Researcher: The target is NTP pyrophosphohydrolase MazG putative catalytic core domain-containing protein.

Target sequence: MPLTNQNVLGHEFLKGMYDDGYFPDHLVDKGKAILLRLCEEIEADAPADLEELYRLTHAATEEFNDLEEEFVNAGSELETAAREVIGEEFWFIATGYGFSNADPEELIATRNW

Starting nanobody sequence: EVQLVESGGGVVQPGGSLRLSCAASGFIIRLSIMYWYRQAAGIERELIAAIDTGGNTKYVDSVKGRFTISRDNSENTMYLQMNSLRAEDTGLYYCARLQFRRLPSGELRYFISWGQGTLVTVSS

The predicted pose of the binder on its target:
Amino acid sequence: MPLTNQNVLGHEFLKGMYDDGYFPDHLVDKGKAILLRLCEEIEADAPADLEELYRLTHAATEEFNDLEEEFVNAGSELETAAREVIGEEFWFIATGYGFSNADPEELIATRNW
Amino acid sequence: EVQLVESGGGVVQPGGSLRLSCAASGFIIRLSIMYWYRQAAGIERELIAAIDTGGNTKYVDSVKGRFTISRDNSENTMYLQMNSLRAEDTGLYYCARLQFRRLPSGELRYFISWGQGTLVTVSS
Repeated sequence: MPLTNQNVLGHEFLKGMYDDGYFPDHLVDKGKAILLRLCEEIEADAPADLEELYRLTHAATEEFNDLEEEFVNAGSELETAAREVIGEEFWFIATGYGFSNADPEELIATRNW
Repeated sequence: EVQLVESGGGVVQPGGSLRLSCAASGFIIRLSIMYWYRQAAGIERELIAAIDTGGNTKYVDSVKGRFTISRDNSENTMYLQMNSLRAEDTGLYYCARLQFRRLPSGELRYFISWGQGTLVTVSS
């Protein structure tokens, strides 16, 4: 489903991880896909409040939990730097869809990374 | 220590222009997603513009076409060029970024770092 929100179109998701040779590009692609699906779900579901938004972001965060295992198996870990980049993306998405009052920590509260 | 210092606010007539600056220290702005917010009296702060690490810019509808966010990486400074100003643009303007910081407990947490704000008054 193509995204329509101009605040997220053209954004280079996970640029800091792509620019770092430590992270295999094909796994970063999976992370980018998670974030793009999150945007699609927000557009489709039109969450009315933060509680509804957090259900979507928590589900996306749990997909990143699963993806961490693939990074570990490839000899790469989600380290502090990856956490920073991923967390910024969740915040960027939330603010881009009008949830500027979201709690950056709550967006990714279900993370195990 | 992360610091954000806004400047360039002032009093201007409707239709006028102002250029706001956000001087950053303690981090490299090129490596961060940076935001401009504003706060009118009696209203919560509202996001008005953002610039991502690749230089892509986003704006809310109320300022699109009138405001331009940019950065000068050599000066570690972000700008907001505001043209065609209207009375409803009056407010306190803040730059902001998401900061990942270690608490005394050892826990890593995300915070929004704000500057002190710079006041823009649009009146005849």

All structures here, and the binding outcomes drawn from them, are computed rather than measured.

Does Phe100→Arg, in the binder's CDR3 and numbered sequentially along the chain, impair predicted binding?

Modeller: Yes, predicted binding is severely impaired. Phe100 rests against target Thr80, Arg83 and Glu84, whereas the arginine candidate has no reliable placement. Arginine might seem suited to that glutamate, but it also brings positive charge near target Arg83 and gives up a nonpolar ring.

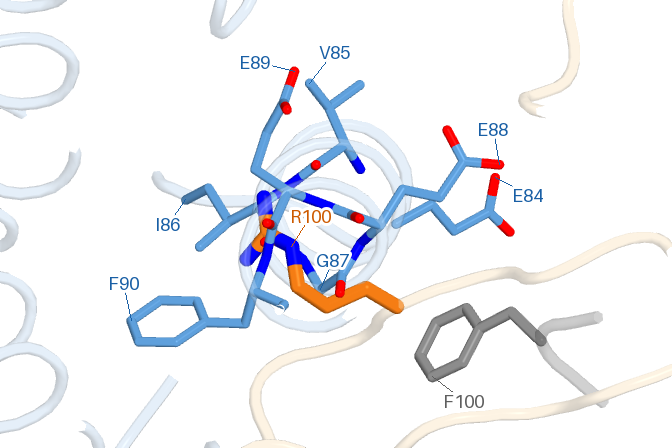
Phe100→Arg is overlaid on the earlier pose, with the old side chain gray, the new one orange, and target residues including Glu84, Gly87 and Glu88 blue. Only one of the repeated predictions is pictured each time, with dashes for its possible hydrogen bonds; the discussion ignores those that don't recur across predictions.

Researcher: Choose one label for Tyr110→Phe in CDR3: beneficial, detrimental or neutral.

Modeller: Beneficial in the prediction, and this candidate becomes the incumbent. Tyrosine contacts target Arg83, Gly87 and Ile108 and hydrogen-bonds to the Arg83 backbone. Phenylalanine gives up that bond and lies against target Glu84, Gly87 and Ile108, keeping its own backbone bond to Glu105. The hydroxyl may not repay the cost of shedding its water.

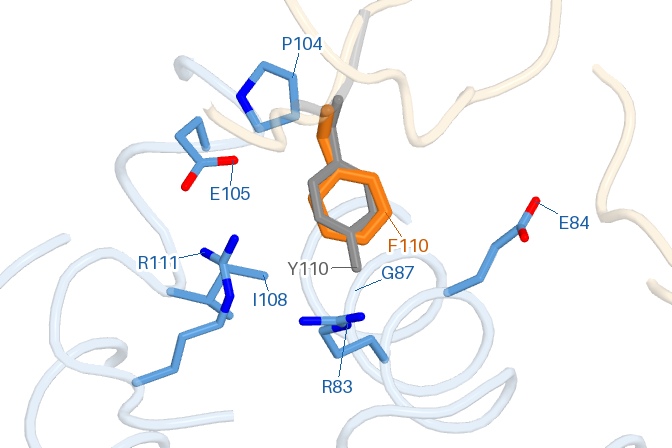
Tyr110→Phe is shown with target Arg83, Glu84, Gly87, Glu105 and Ile108.

Researcher: I need a binder at least as good as the incumbent. Does Leu98→Phe in CDR3 clear that bar?

Modeller: No, it is predicted to fall far short. Leucine touches target Glu88, Trp91 and Pro104. Phenylalanine keeps these and adds Gly87, while binder Ile33 and Phe110 also gain contacts. The contacts do not explain the loss, though the larger ring may strain the fit.

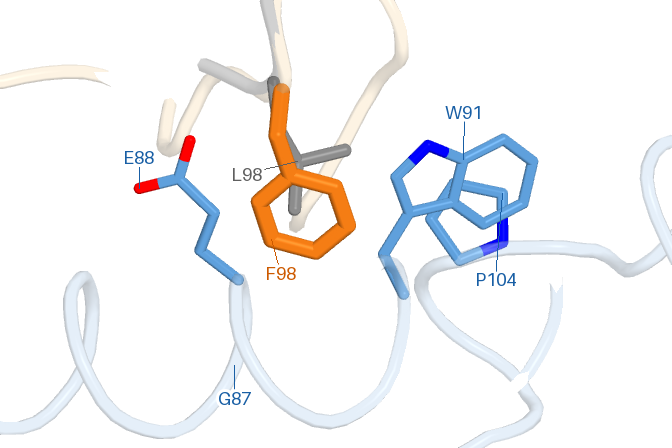
Leu98→Phe is shown with target Gly87, Glu88, Trp91 and Pro104.

Researcher: Can Arg109→Gly in CDR3 be regarded as beneficial for engaging the target?

Modeller: No, it is modelled as highly detrimental. Arg109 lies against target Glu105, a complementary charge, and with glycine no convincing complex emerges. Removing the side chain may both cost that contact and loosen the loop beside binder Phe110.

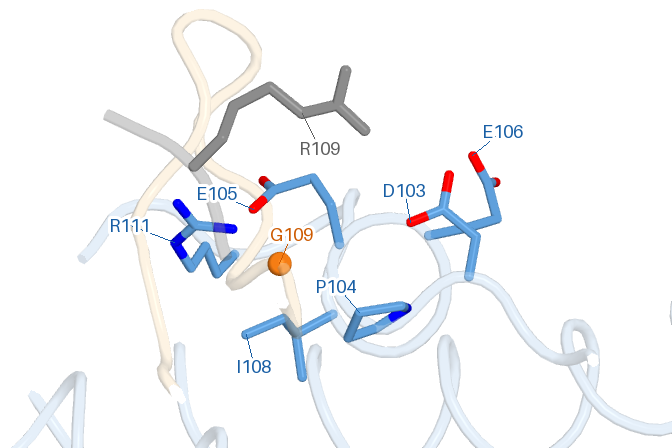
Arg109→Gly is overlaid on the earlier pose near target Asp103, Glu105 and Glu106.

Researcher: Does Asp52→His in CDR2 push predicted affinity up or down?

Modeller: Predicted affinity goes sharply down. Asp52 hydrogen-bonds to target His11 and the backbone of Glu12, despite that glutamate's like charge. The histidine candidate cannot be placed with confidence, perhaps because a bulkier ring cannot reproduce the short carboxylate's bonding geometry.

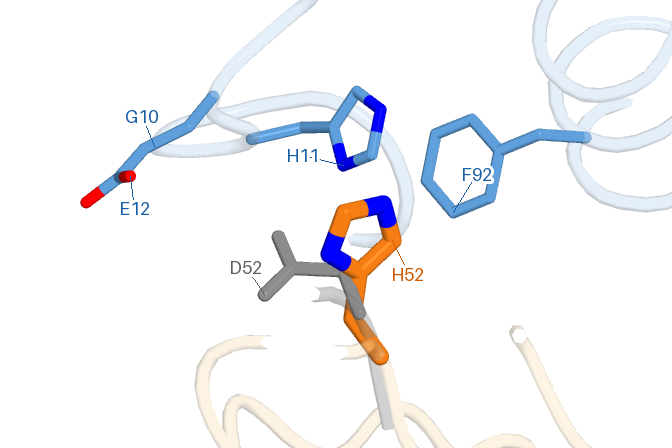
Asp52→His is shown with target Gly10, His11, Glu12 and Phe92.

Researcher: Is Phe100→Leu a gain or a loss for binding?

Modeller: A predicted gain, so Leu100 joins Phe110 in the incumbent. Phenylalanine leans on target Arg83 and Glu84. Leucine keeps the Glu84 contact and adds a hydrogen bond to it from its own backbone, while binder Phe110 gains packing against target Glu105. A smaller nonpolar side chain may let the loop settle closer.

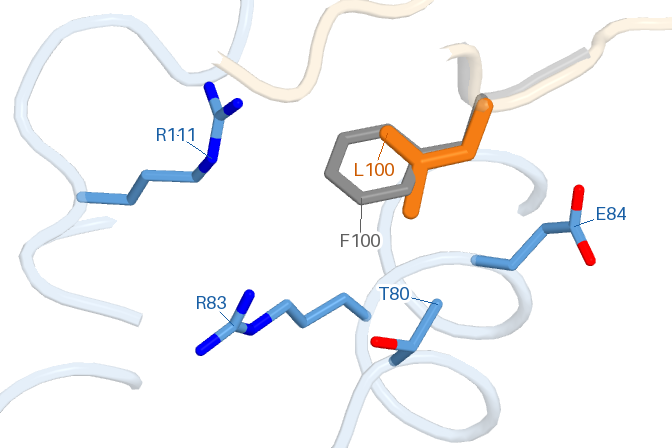
Phe100→Leu is shown with target Thr80, Arg83, Glu84 and Arg111.

Researcher: Does Leu100→Asn impair binding?

Modeller: Yes, computed binding is badly impaired. Leucine provides packing and a backbone bond to target Glu84, while asparagine leaves the binding mode uncertain. The two are similar in size, which suggests that nonpolar character matters here.

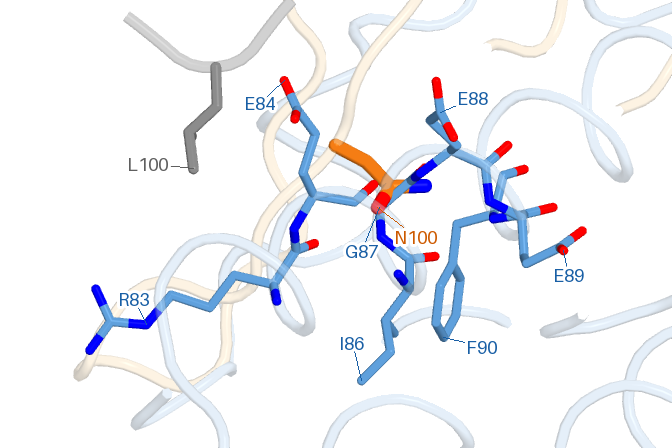
Leu100→Asn is overlaid on the earlier pose near target Arg83, Glu84 and Gly87.

Researcher: Is Thr53→Trp in CDR2 beneficial, detrimental or neutral?

Modeller: Neutral, as modelled, so Thr53 stays. Threonine only grazes target Lys15. Tryptophan spreads over target His11, Glu12, Lys15, Val85, Glu88 and Glu89 and bonds to the Glu12 backbone, while binder Lys58 loses its packing against target Phe92. Covering such a charged patch may cost as much as it returns.

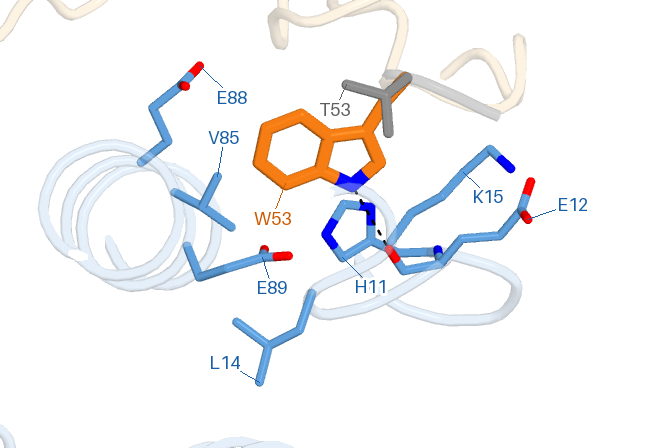
Thr53→Trp is shown with target His11, Glu12, Lys15, Val85, Glu88 and Glu89.

Researcher: Does Tyr35→Val in CDR1 at least match the incumbent?

Modeller: No, the prediction puts it far below. Tyr35 meets target Trp91, and the valine candidate finds no dependable pose. Valine is hydrophobic, but probably too short to replace an aromatic ring against that tryptophan.

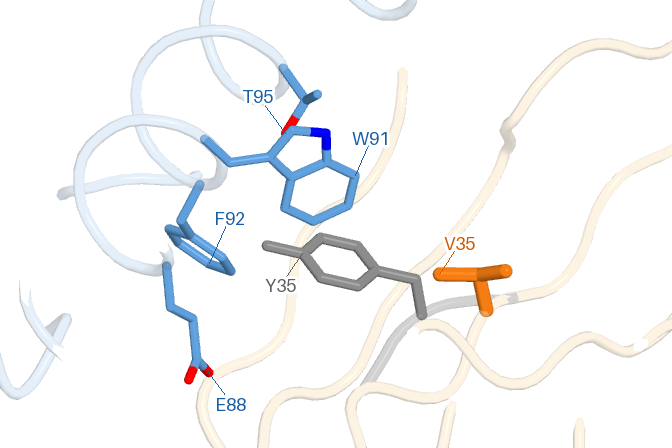
Tyr35→Val is shown with target Glu88, Trp91, Phe92 and Thr95.

Researcher: Can Leu100→Asp be counted as beneficial?

Modeller: No, it is predicted to be strongly detrimental. Leucine sits against target Glu84, and with aspartate the complex is no longer well defined. The substitution would trade nonpolar packing for a negative charge beside that glutamate, making repulsion a likely contributor.

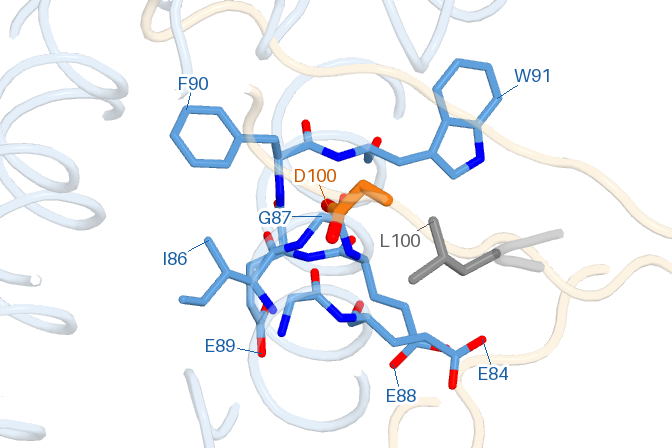
Leu100→Asp is overlaid on the earlier pose near target Arg83, Glu84 and Glu88.

Researcher: Which way does Phe110→Glu move expected affinity?

Modeller: Expected affinity drops steeply. The ring covers target Glu84, Gly87, Glu105 and Ile108, whereas glutamate yields no trustworthy arrangement. A carboxylate between two target acids is presumably repelled, and is a poor partner for the isoleucine.

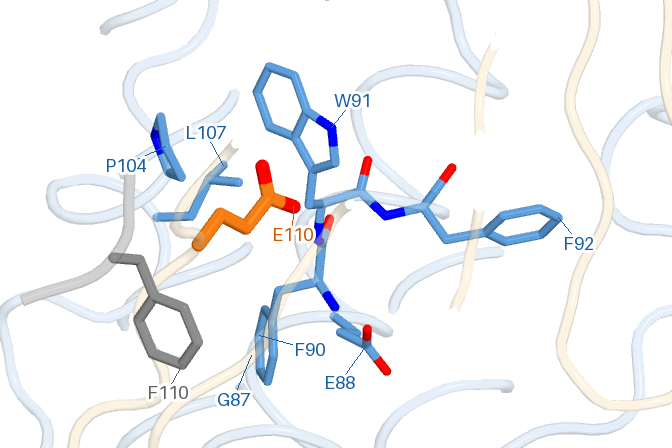
Phe110→Glu is overlaid on the earlier pose near target Gly87, Glu88, Trp91 and Pro104.

Researcher: Would you call Phe110→Pro a gain or a loss?

Modeller: A large predicted loss, with no secure placement. Proline cannot match the phenyl ring's reach toward target Gly87 and Ile108. It also lacks a backbone amide hydrogen and restricts the loop, either of which could disrupt the backbone bond to target Glu105.

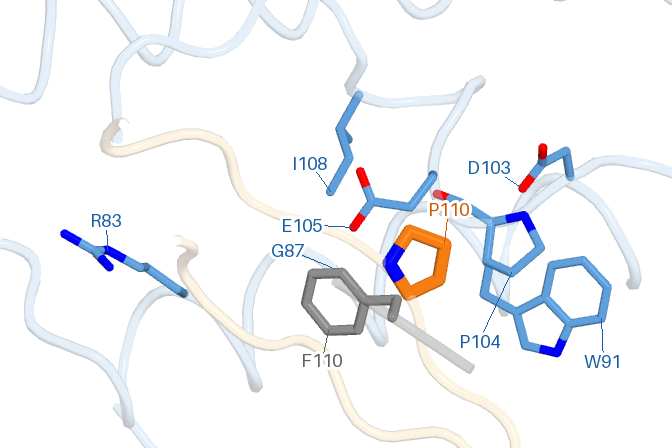
Phe110→Pro is overlaid on the earlier pose near target Gly87, Glu105 and Ile108.

Researcher: Does Tyr59→His in CDR2 impair binding?

Modeller: No, predicted binding is left about the same, and the incumbent keeps Tyr59. Either residue merely brushes target Asn7, so there seems little at the interface for this exchange to alter.

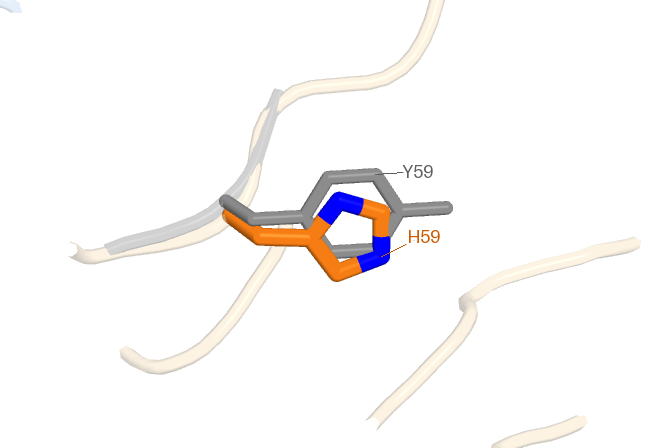
Tyr59→His is shown with no target residue close enough to be drawn.

Researcher: Which label fits Arg109→Gly now that the binder carries Leu100: beneficial, detrimental or neutral?

Modeller: Detrimental, again by a wide predicted margin. Arginine still contacts target Glu105, and glycine again leaves the docking unresolved. Leu100 apparently does not relieve the loop's dependence on Arg109.

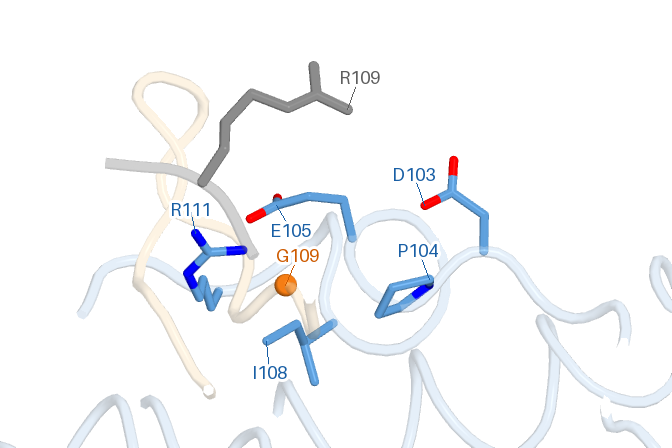
Arg109→Gly is overlaid on the earlier pose near target Pro104, Glu105 and Ile108.

Researcher: With the incumbent as the bar, does Ile33→Gly in CDR1 clear it?

Modeller: No, its computed binding falls far short. Isoleucine nestles against target Glu88 and Phe92, while glycine offers only a backbone bond to Glu88. Hydrogen bonds from binder Asp52 to target Glu12 and from binder Leu100 to target Glu84 also disappear, suggesting that Ile33 helps seat the other loops.

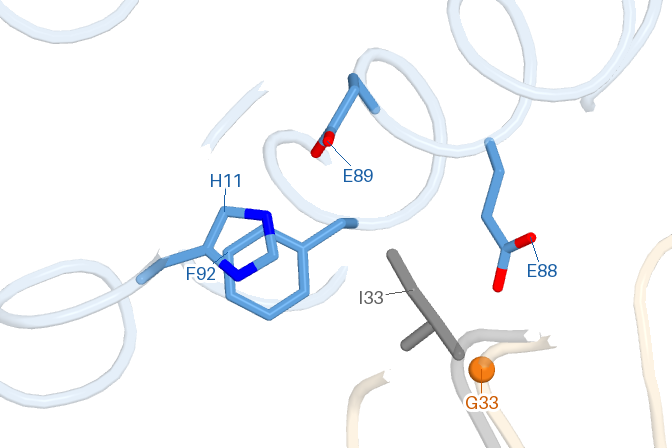
Ile33→Gly is shown with target His11, Glu88, Glu89 and Phe92.

Researcher: Can Ser32→His in CDR1 be regarded as beneficial?

Modeller: Yes, it is predicted to be beneficial, and His32 is carried forward. Serine scarcely reaches target Glu88, whereas histidine both presses against it and hydrogen-bonds to it. Binder Ile33 gains a backbone bond to the same glutamate, although binder Phe110 loses its packing against target Glu105. The longer polar side chain seems to bridge a gap.

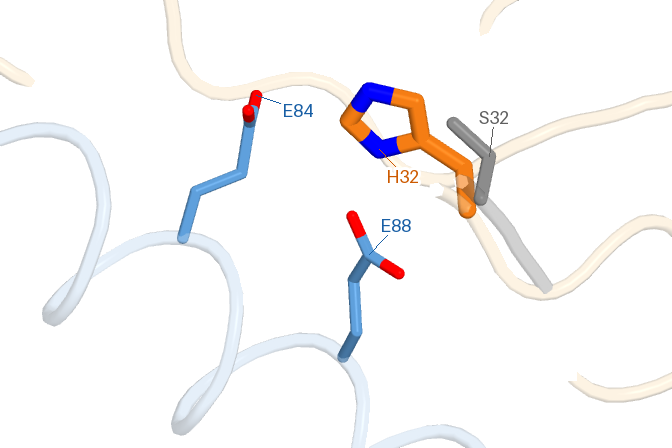
Ser32→His is shown with target Glu84 and Glu88.

Researcher: Does Asp52→Tyr send modelled affinity up or down?

Modeller: Far down, in the prediction. Aspartate bonds to target His11 and the Glu12 backbone, and tyrosine gives no credible bound pose. As with histidine, removing the like charge near target Glu12 does not appear to compensate for putting a ring in a compact polar site.

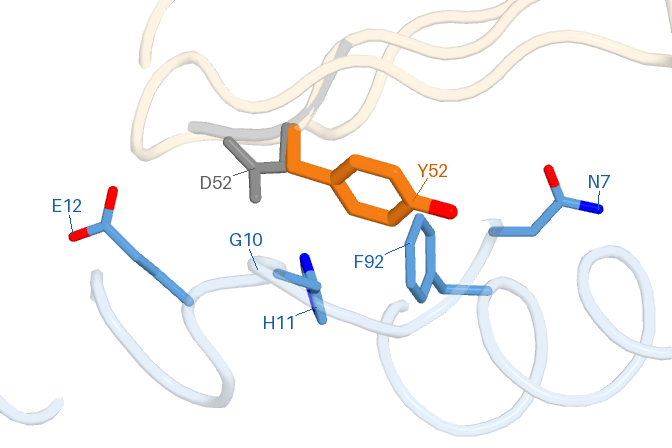
Asp52→Tyr is overlaid on the earlier pose near target Gly10, His11 and Glu12.

Researcher: Is Leu98→Asp a gain or a loss?

Modeller: A heavy loss, as computed. Leucine fits among target Glu88, Trp91 and Pro104, while the aspartate candidate has no clear position on the target. Burying a charge against two nonpolar rings, next to another acid, is probably costly.

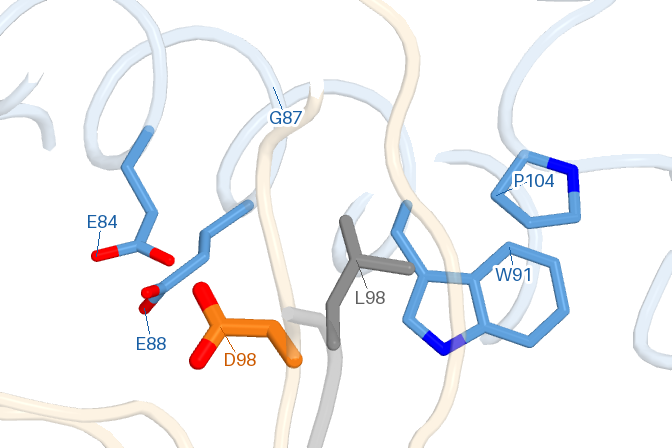
Leu98→Asp is overlaid on the earlier pose near target Glu88, Trp91 and Pro104.

Researcher: With His32 in the binder, does Leu100→Asn impair binding?

Modeller: Yes, predicted binding is impaired, though less severely than before. Leucine here contacts target Arg83 and Glu84, with a backbone bond to the latter. Asparagine retains only the Glu84 packing, and new contacts from binder Phe110 to target Arg83 and Pro104 do not make up the difference. His32 may help hold the pose, but leucine remains preferred.

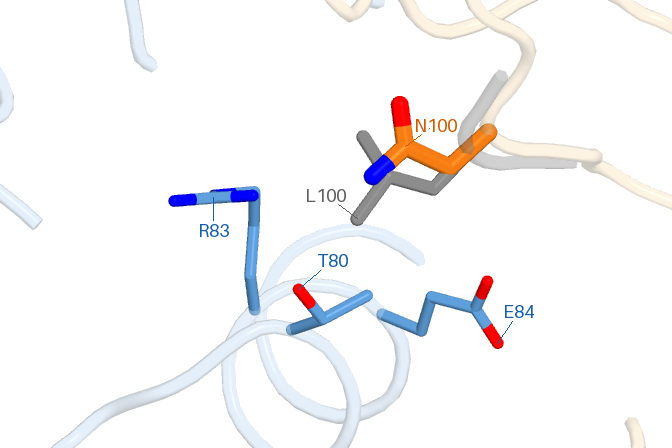
Leu100→Asn is shown with target Thr80, Arg83 and Glu84.

Researcher: Which candidate is best overall?

Modeller: The one combining Ser32→His, Phe100→Leu and Tyr110→Phe. It is predicted to bind far better than the starting nanobody, and its interface is modelled with confidence.

Its sequence is: EVQLVESGGGVVQPGGSLRLSCAASGFIIRLHIMYWYRQAAGIERELIAAIDTGGNTKYVDSVKGRFTISRDNSENTMYLQMNSLRAEDTGLYYCARLQLRRLPSGELRFFISWGQGTLVTVSS

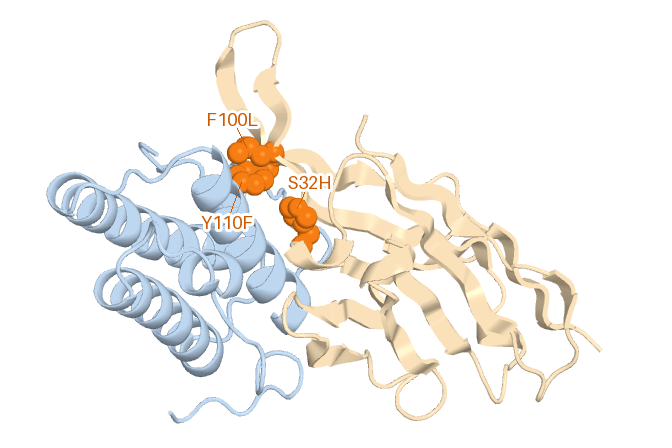
The whole final complex is shown with the target pale blue, the binder pale orange, and the side chains that differ from the start as orange spheres.

Researcher: What does this target want from a binder?

Modeller: The predictions favor well-sized hydrophobic side chains along the target's helical surface from Arg83 to Phe92 and the neighboring Pro104 and Ile108. On the binder, that means isoleucine at 33, an aromatic ring at 35, leucine rather than phenylalanine at 98 and 100, and phenylalanine rather than tyrosine at 110.

Around that core, they favor specific polar partners: binder His32 for target Glu88, the compact binder Asp52 for target His11 and the Glu12 backbone, and binder Arg109 for target Glu105. The final model also has a salt bridge from binder Arg97 to target Glu84, and binder Ile112 against target Trp91 and Pro104, though no substitution tests either.

The predictions argue against acids at binder positions 98, 100 and 110, arginine or asparagine at 100, rings at 52, proline at 110, valine at 35, and glycine at 33 or 109. Tryptophan at 53 and histidine at 59 are tolerated without benefit. Overall, they favor matching each site's size and polarity over simply adding contacts.